# Fitting an antibody to a Greek key protein

How does an antibody grip a surface where charged side chains, aromatic rings and exposed backbone lie side by side? Covering a ring can be favorable, but every polar group stripped of water needs a new partner. That is the problem posed by our target, a beta/gamma crystallin 'Greek key' domain-containing protein from Mortierellaceae.

Target: MHKSLLLLALCAAGALAQGDYHVDVTNNAGRTITFYDYTGFRVCKCLKNTQTAKIYNRDGGDVKLFSSTDCTGSYTPLAQGKTQYSAQWVYSMSFGKSGISSRDPTSCPNYFG

Starting antibody Fv: VH: DVQLQESGPSLVKPSQTLSLTCSVTGDSIEYQLWSWIRKFPGNRLEYMGFVYFRGYTFYNPSLKSRISITRDTSKNQYYLDLNSVTTEDTATYYCANFYGEYWGQGTLVTVSA VL: DIVLTQSPATLSVTPGNSVSLSCRASQSVRSNLHWYQQKSHESPRLLIKYASTLESGIPSRFSGSGSGTDFTLSINSVETEDFGMYFCQQLYNRPFTFGGGTKLEIK

Modelled complex:
Amino acid sequence: MHKSLLLLALCAAGALAQGDYHVDVTNNAGRTITFYDYTGFRVCKCLKNTQTAKIYNRDGGDVKLFSSTDCTGSYTPLAQGKTQYSAQWVYSMSFGKSGISSRDPTSCPNYFG
Amino acid sequence: DVQLQESGPSLVKPSQTLSLTCSVTGDSIEYQLWSWIRKFPGNRLEYMGFVYFRGYTFYNPSLKSRISITRDTSKNQYYLDLNSVTTEDTATYYCANFYGEYWGQGTLVTVSA
Amino acid sequence: DIVLTQSPATLSVTPGNSVSLSCRASQSVRSNLHWYQQKSHESPRLLIKYASTLESGIPSRFSGSGSGTDFTLSINSVETEDFGMYFCQQLYNRPFTFGGGTKLEIK
């Protein structure tokens, strides 16, 4: 039986889906890009080359903000629905649960071109 | 501005592979999520999957064993391969960016003997 | 999969009147709900992102509201160019499902 058919047949038995990560990063020029990723694993996004002005954690759960480029060291949590202003110090951010390996290799691309 | 255009065959025989190309102009595909979406007769839309940075993908579980989405950043193109098609795969196929801001014109693909 | 149920299936309106289109999600998608217009033989056109943010270039007579499971697209003073299909989509979780659509037609 296909999963969708089983869910329809059971009506109330399905588990609620957790939201995926959607995190808005706005640079000093006012341009915004949304980072998307899966829940249930940890990834690290290097922001070294973004000139980040603010970060809005739209969905997905807690985000960790780091001054390092590789999501190591001390972090500042950014809860879902909250904005980190004056975010020029943030050189990386991680999504997902603690203790789960990052799925991304460490690199610092220019996301704004 | 960003423009997307689908290209490929309009007629495919059952059991063959449907292969489509999306050509993107006006922006690099390298760091964004790029989607394939199809519309069946009767106006039902289905999200098929995406390709992302470094070739990461998501495929709708209903298509997982048959679908492949790849990209070539040097040509600024991304691709859909749908294997083992049946008449139920007859649809208009769209390429679009993840957030739906830019869509191709759509290409009708008919699967028939 | 998160099911999006749009109602009504067809909505007939005289130009100049205002309408509301409904999209209901089978579970909370918070505000990660987007609205598209699709006219015959055209590609979908993004109208509203994240439940209530009007996309650049879309007339201000369009607006979106709601959060969680119940969402509304409102068109204030419908114009003849507004007739066509309207779809909602959630980007909250995979797979990113669409609603079945509402056809807006002239009364």

All structures and binding outcomes here are computed, not measured. Binder residues carry VH or VL, and the others belong to the target. Numbering is sequential along each chain. Each trial is built on and compared with the template, the best design so far, which changes only when beaten.

## The VL loops and their VH neighbors

Do VL Y92->T and VL R94->L improve binding, or are they a liability?

Prediction: A severe liability. In the template, VL Y92 lies against Q18, G19 and D59 and hydrogen-bonds to the backbone of G19 and D20. VL R94 forms a salt bridge with D20 and rests on Y38. The variant has no reliable placement, plausibly because both ring and charge are gone.

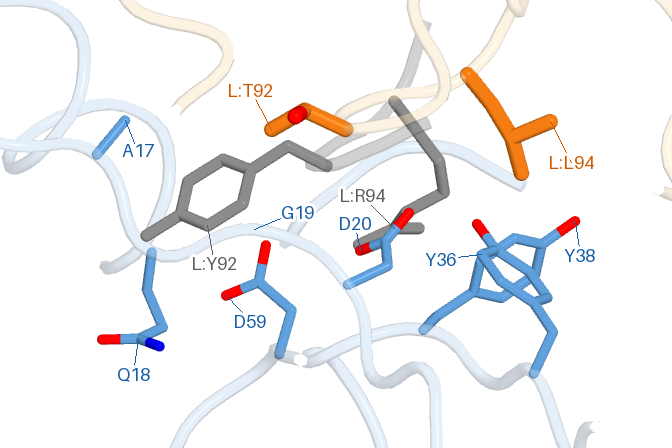
VL Y92->T and VL R94->L near G19, D20 and Y38, with old side chains gray, new ones orange and target residues blue. Throughout, dashed lines are the polar contacts of just the one model drawn; the description keeps to bonds found in a majority of the models.

Is the variant with VH R54->E, VH T57->I and VH Y99->E better, worse or tied?

Prediction: Worse. VH Y99 hydrogen-bonds to H22 and covers H22 and T34, whereas glutamate only grazes T34. VH position 54 trades a faint touch on P105 for a hydrogen bond to T106, and VH position 57 stays unengaged. The lost ring probably outweighs the new bond.

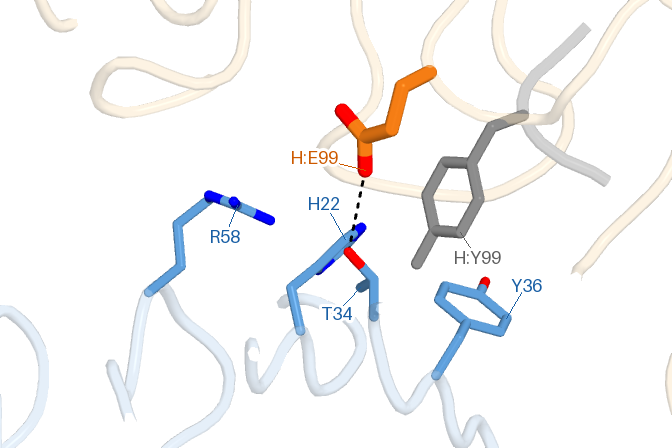
VH Y99->E beside target H22 and T34.

What is the binding consequence of VL Y92->N with VL N93->Q?

Prediction: Reduced binding. VL N92 keeps the backbone-to-backbone bond with D20, which needs no particular side chain, but loses the tyrosine's packing. VL Q93 drops the asparagine's hydrogen bond to the Q18 backbone. New contacts elsewhere apparently fail to compensate.

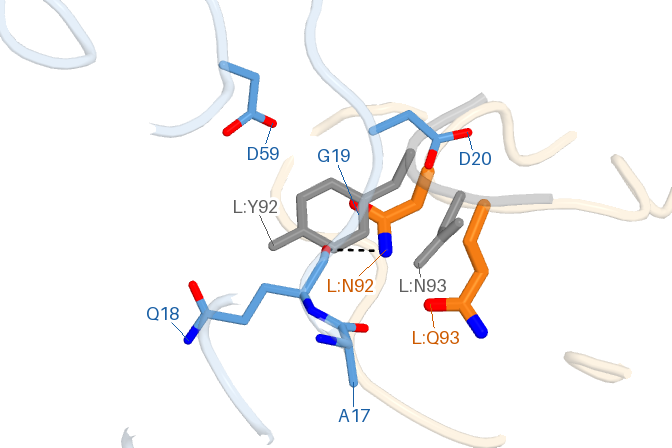
VL Y92->N and VL N93->Q along target Q18, G19 and D20.

If you try VL Y50->K and VL R94->Q, what do you anticipate?

Prediction: A decline. VL Y50 leans on R58, while lysine merely brushes D59. Neutral VL Q94 holds neither D20 nor Y38. The binder shifts, and VL L91 loses its backbone hydrogen bond to H22, so the damage seems to spread beyond the substituted positions.

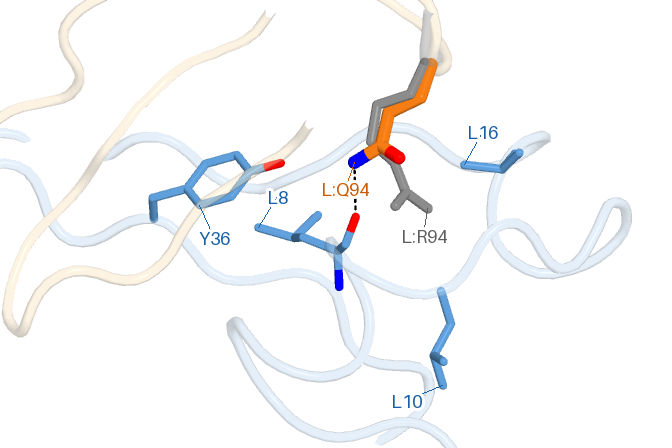
VL R94->Q, with the old binder laid onto the new pose and target L8, L10, L16 and Y36 drawn.

With VH L33->Y, VH Y56->N and VL Y92->Q, is the complex more or less stable?

Prediction: Less stable. VH Y33 keeps leucine's contact with Y36 and adds a hydrogen bond to its backbone, while VH N56 gives up only a glancing touch on R103. VL Q92 retains just the D20 backbone bond. Losing that ring may cost more than VH gains, even with new contacts along R103 to P105.

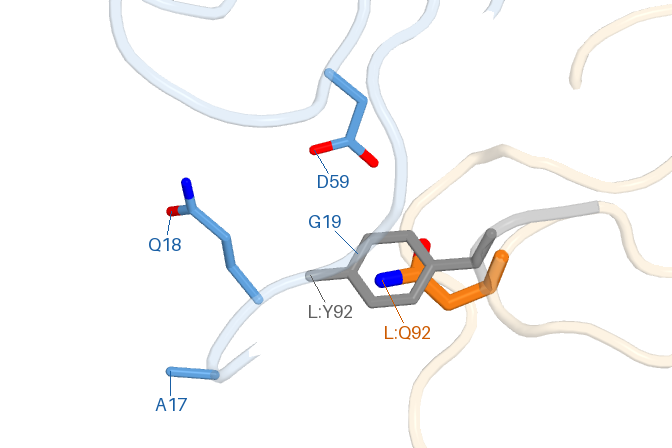
VL Y92->Q near target Q18, G19 and D59.

## The aromatic residues around target Y36

Do VH Y52->F, VH Y56->H and VL R30->Y help binding or hinder it?

Prediction: They hinder it greatly. The two VH tyrosines only skim Y36, K45 and R103, but VL R30 pairs with D59 and lies against Q80. Losing that salt bridge may contribute, though without a dependable model of the variant the cause stays open.

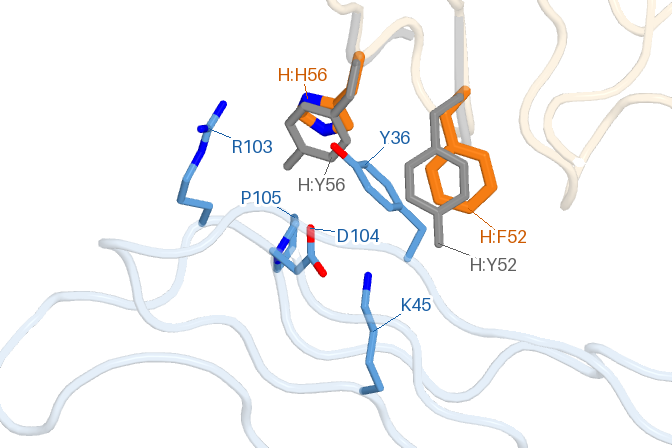
VH Y52->F and VH Y56->H, laid onto the template's pose near target Y36, K45 and R103.

Which tag fits VH Y31->L, VH Y99->W and VL F96->R: better, worse or tie?

Prediction: Far worse. The original rings all touch the target: VH Y31 at P109 and Y111, VH Y99 at H22 and T34, and VL F96 at Y36. No convincing complex emerges. Crowding by tryptophan or burial of arginine's charge could be responsible, as could the lost packing.

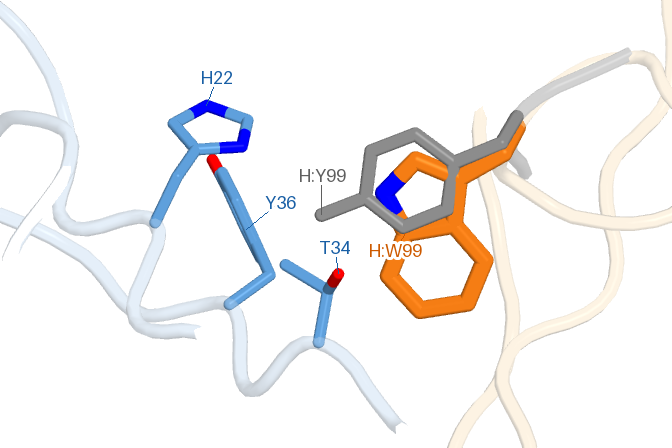
VH Y99->W, overlaid on the template's pose beside target H22, T34 and Y36.

How would you summarise the effect of VH F58->Y with VH F98->H?

Prediction: Sharply reduced binding. VH F98 sits against H22 and Y36, where a smaller, more polar histidine may fit poorly. VH F58 has no lasting target contact, but the variant cannot be placed with confidence, so neither substitution is cleared.

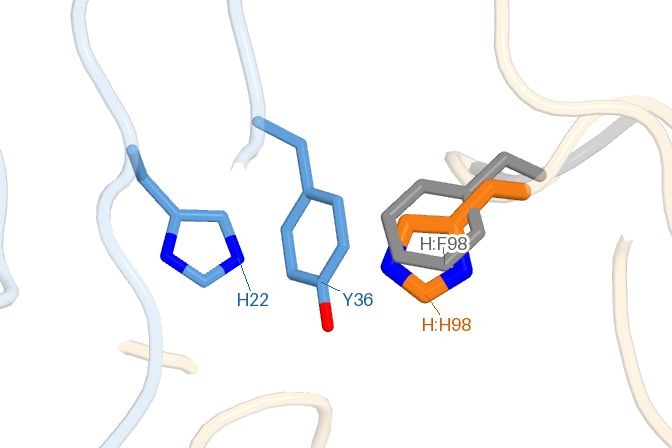
VH F98->H beside target H22 and Y36.

## Around target H22 and D59

What would you expect from VH F58->G and VL Y92->W?

Prediction: A decline. VH position 58 engages nothing before or after. VL W92 still covers Q18, G19 and D59, but the hydrogen bonds to G19 and D20 disappear, as does the one from VL N93 to Q18. An aromatic ring alone seems insufficient here, although glycine could also loosen its VH loop.

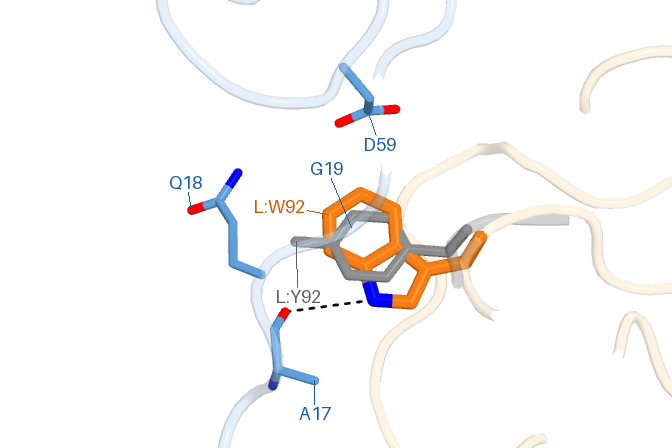
VL Y92->W against target Q18, G19 and D59.

Do VL R30->H and VL L91->Y make the complex more or less stable?

Prediction: Less stable. The binder adopts a different pose, with VL H30 on T34 and R58 in place of arginine's partners, D59 and Q80. VL Y91 loses the backbone bond to H22 and scarcely reaches Y36. The new packing appears a poor exchange for two polar links.

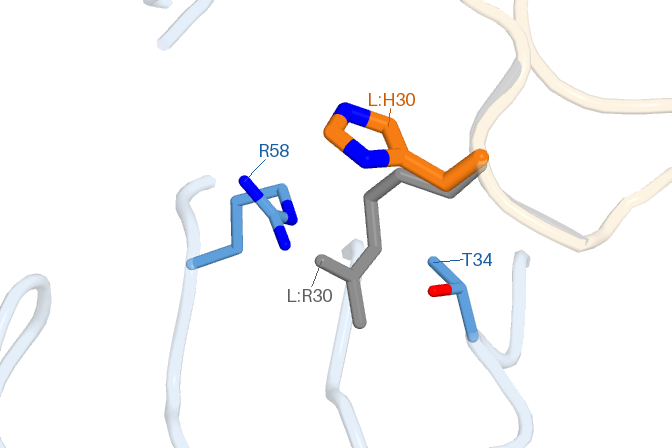
VL R30->H near target T34 and R58, with the old binder laid onto the new pose.

Are VH Y99->F, VL R30->S and VL S31->E an improvement or a liability?

Prediction: They improve binding, and this variant becomes the template. VH F99 gives up H22 and settles on T34 and Y36. VL S30 replaces the D59 salt bridge with a hydrogen bond, while VL position 31 still has no steady partner. Elsewhere, VH Y31 bonds to S107 and VL Y50 meets H22. A nonpolar ring may suit the T34 and Y36 surface, but no single substitution can claim the gain.

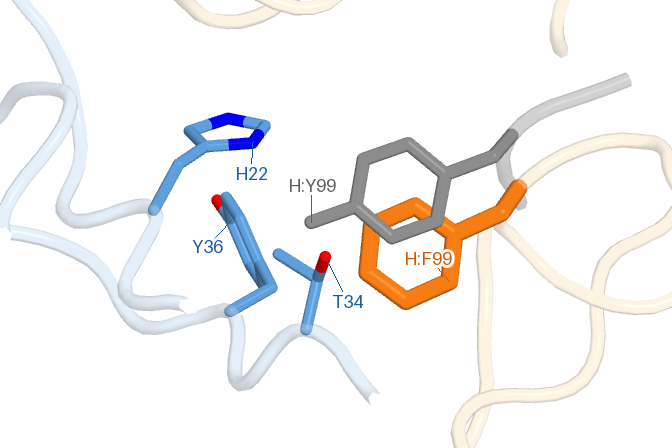
VH Y99->F among target H22, T34 and Y36.

Against this template, are VL S28->Y, VL N32->D and VL R94->E better, worse or tied?

Prediction: Much worse. VL S28 has no regular partner, but VL N32 hydrogen-bonds to H22 and VL R94 pairs with D20. The variant finds no trustworthy pose. Repulsion is a reasonable inference, since the new carboxylates would lie near D59 and D20.

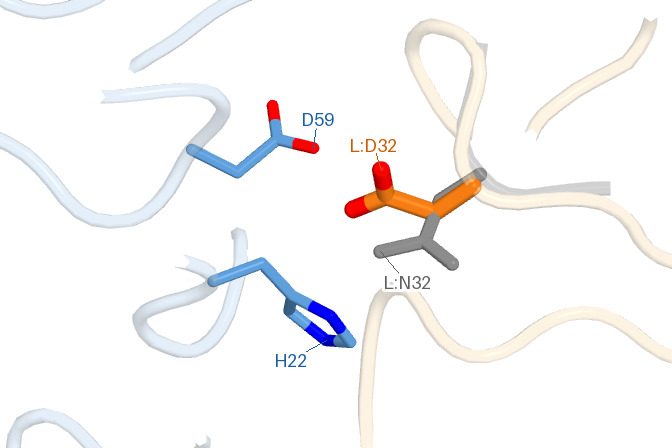
VL N32->D, superposed on the template's pose near target H22 and D59.

## CDR-H2 and the central contacts

What happens to binding with VH R54->K, VL Y50->S and VL R94->F?

Prediction: It falls steeply. In the template, VH R54 touches T106, and VL Y50 bonds to H22 while spanning H22, T34 and R58. Serine is too small to cover that surface, and phenylalanine cannot replace the salt bridge from VL R94 to D20. These are likely reasons only, as the variant's placement is uncertain.

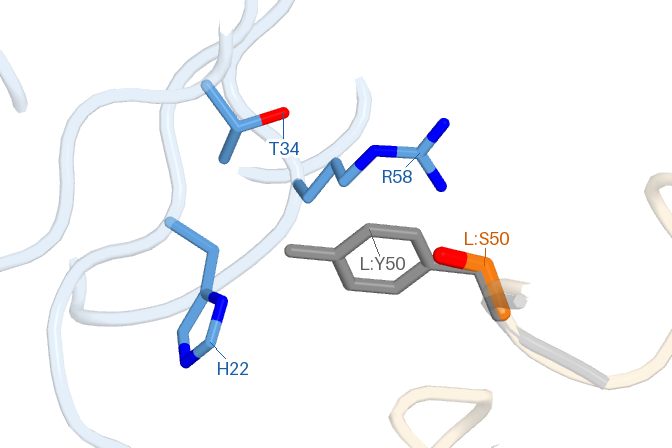
VL Y50->S, laid onto the template's pose beside target H22, T34 and R58.

What outcome do you anticipate for VH F58->Y with VH F99->Y?

Prediction: A large decline. VH F99 rests on T34 and Y36, VH F58 has no steady contact, and the variant yields no reliable complex. The contacts do not explain so large a drop, since the starting design accommodates VH Y99. Suspicion falls on VH F58->Y, shared with an earlier steep loss but never tested alone.

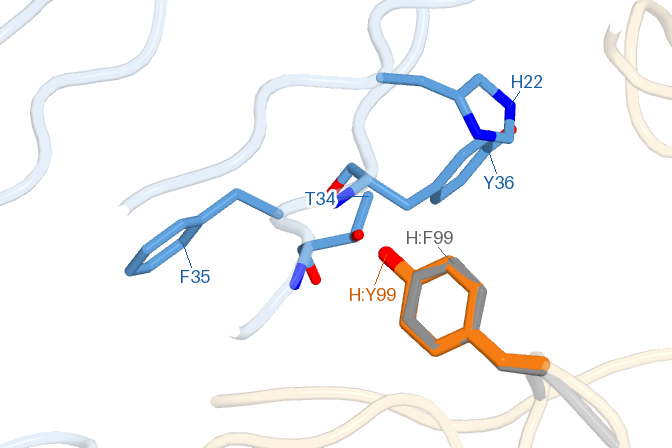
VH F99->Y, overlaid on the template's pose near target H22, T34 and Y36.

If VH F53->Y and VL S30->R go in, is the complex more or less stable?

Prediction: More stable, and both are kept. VH F53 hardly reaches K45, whereas tyrosine lies against D104 and P105. Restored VL R30 turns the hydrogen bond with D59 back into a salt bridge and regains Q80. Either or both may supply the gain.

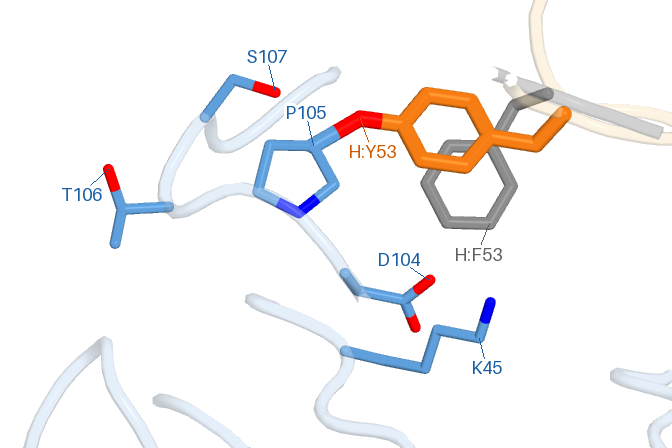
VH F53->Y near target K45, D104 and P105.

## What the target asks of a binder

This last variant is the best overall, predicted to bind far better than the start. It differs by VH F53->Y, VH Y99->F and VL S31->E.

Final design: VH: DVQLQESGPSLVKPSQTLSLTCSVTGDSIEYQLWSWIRKFPGNRLEYMGFVYYRGYTFYNPSLKSRISITRDTSKNQYYLDLNSVTTEDTATYYCANFFGEYWGQGTLVTVSA VL: DIVLTQSPATLSVTPGNSVSLSCRASQSVRENLHWYQQKSHESPRLLIKYASTLESGIPSRFSGSGSGTDFTLSINSVETEDFGMYFCQQLYNRPFTFGGGTKLEIK

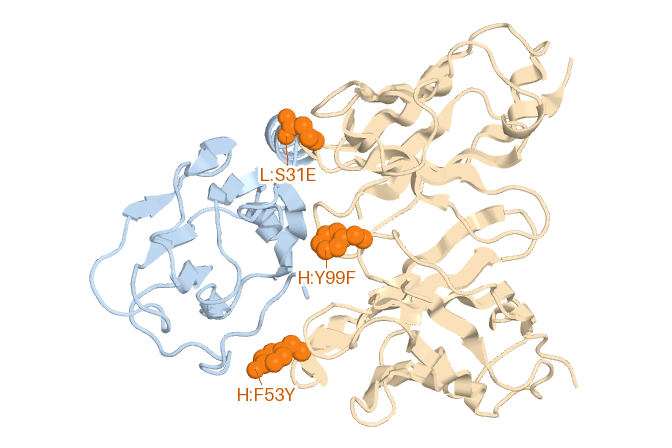
The final complex, with the target pale blue, the binder pale orange and side chains that differ from the start as orange spheres.

The predictions favor a nonpolar center, with VH L33, VH F50, VH F98 and VL F96 around Y36, and VH F99 on T34. Beside it, H22 takes hydrogen bonds with VL N32, VL Y50 and the backbone of VL L91.

Farther out, they favor arginines facing the acids, VL R94 at D20 and VL R30 at D59, although serine at VL position 30 appears in an improved design. Tyrosines cover the target's loops: VL Y92 along Q18 to D20, VH Y53 at D104 and P105, and VH Y31 at P109 and Y111.

They disfavor replacing VL Y92, VL R94 or VL Y50, putting charges into the aromatic center, and setting acid against acid. Tyrosine at VH position 58 is also suspect. Because every trial combines substitutions, each of these preferences remains an inference.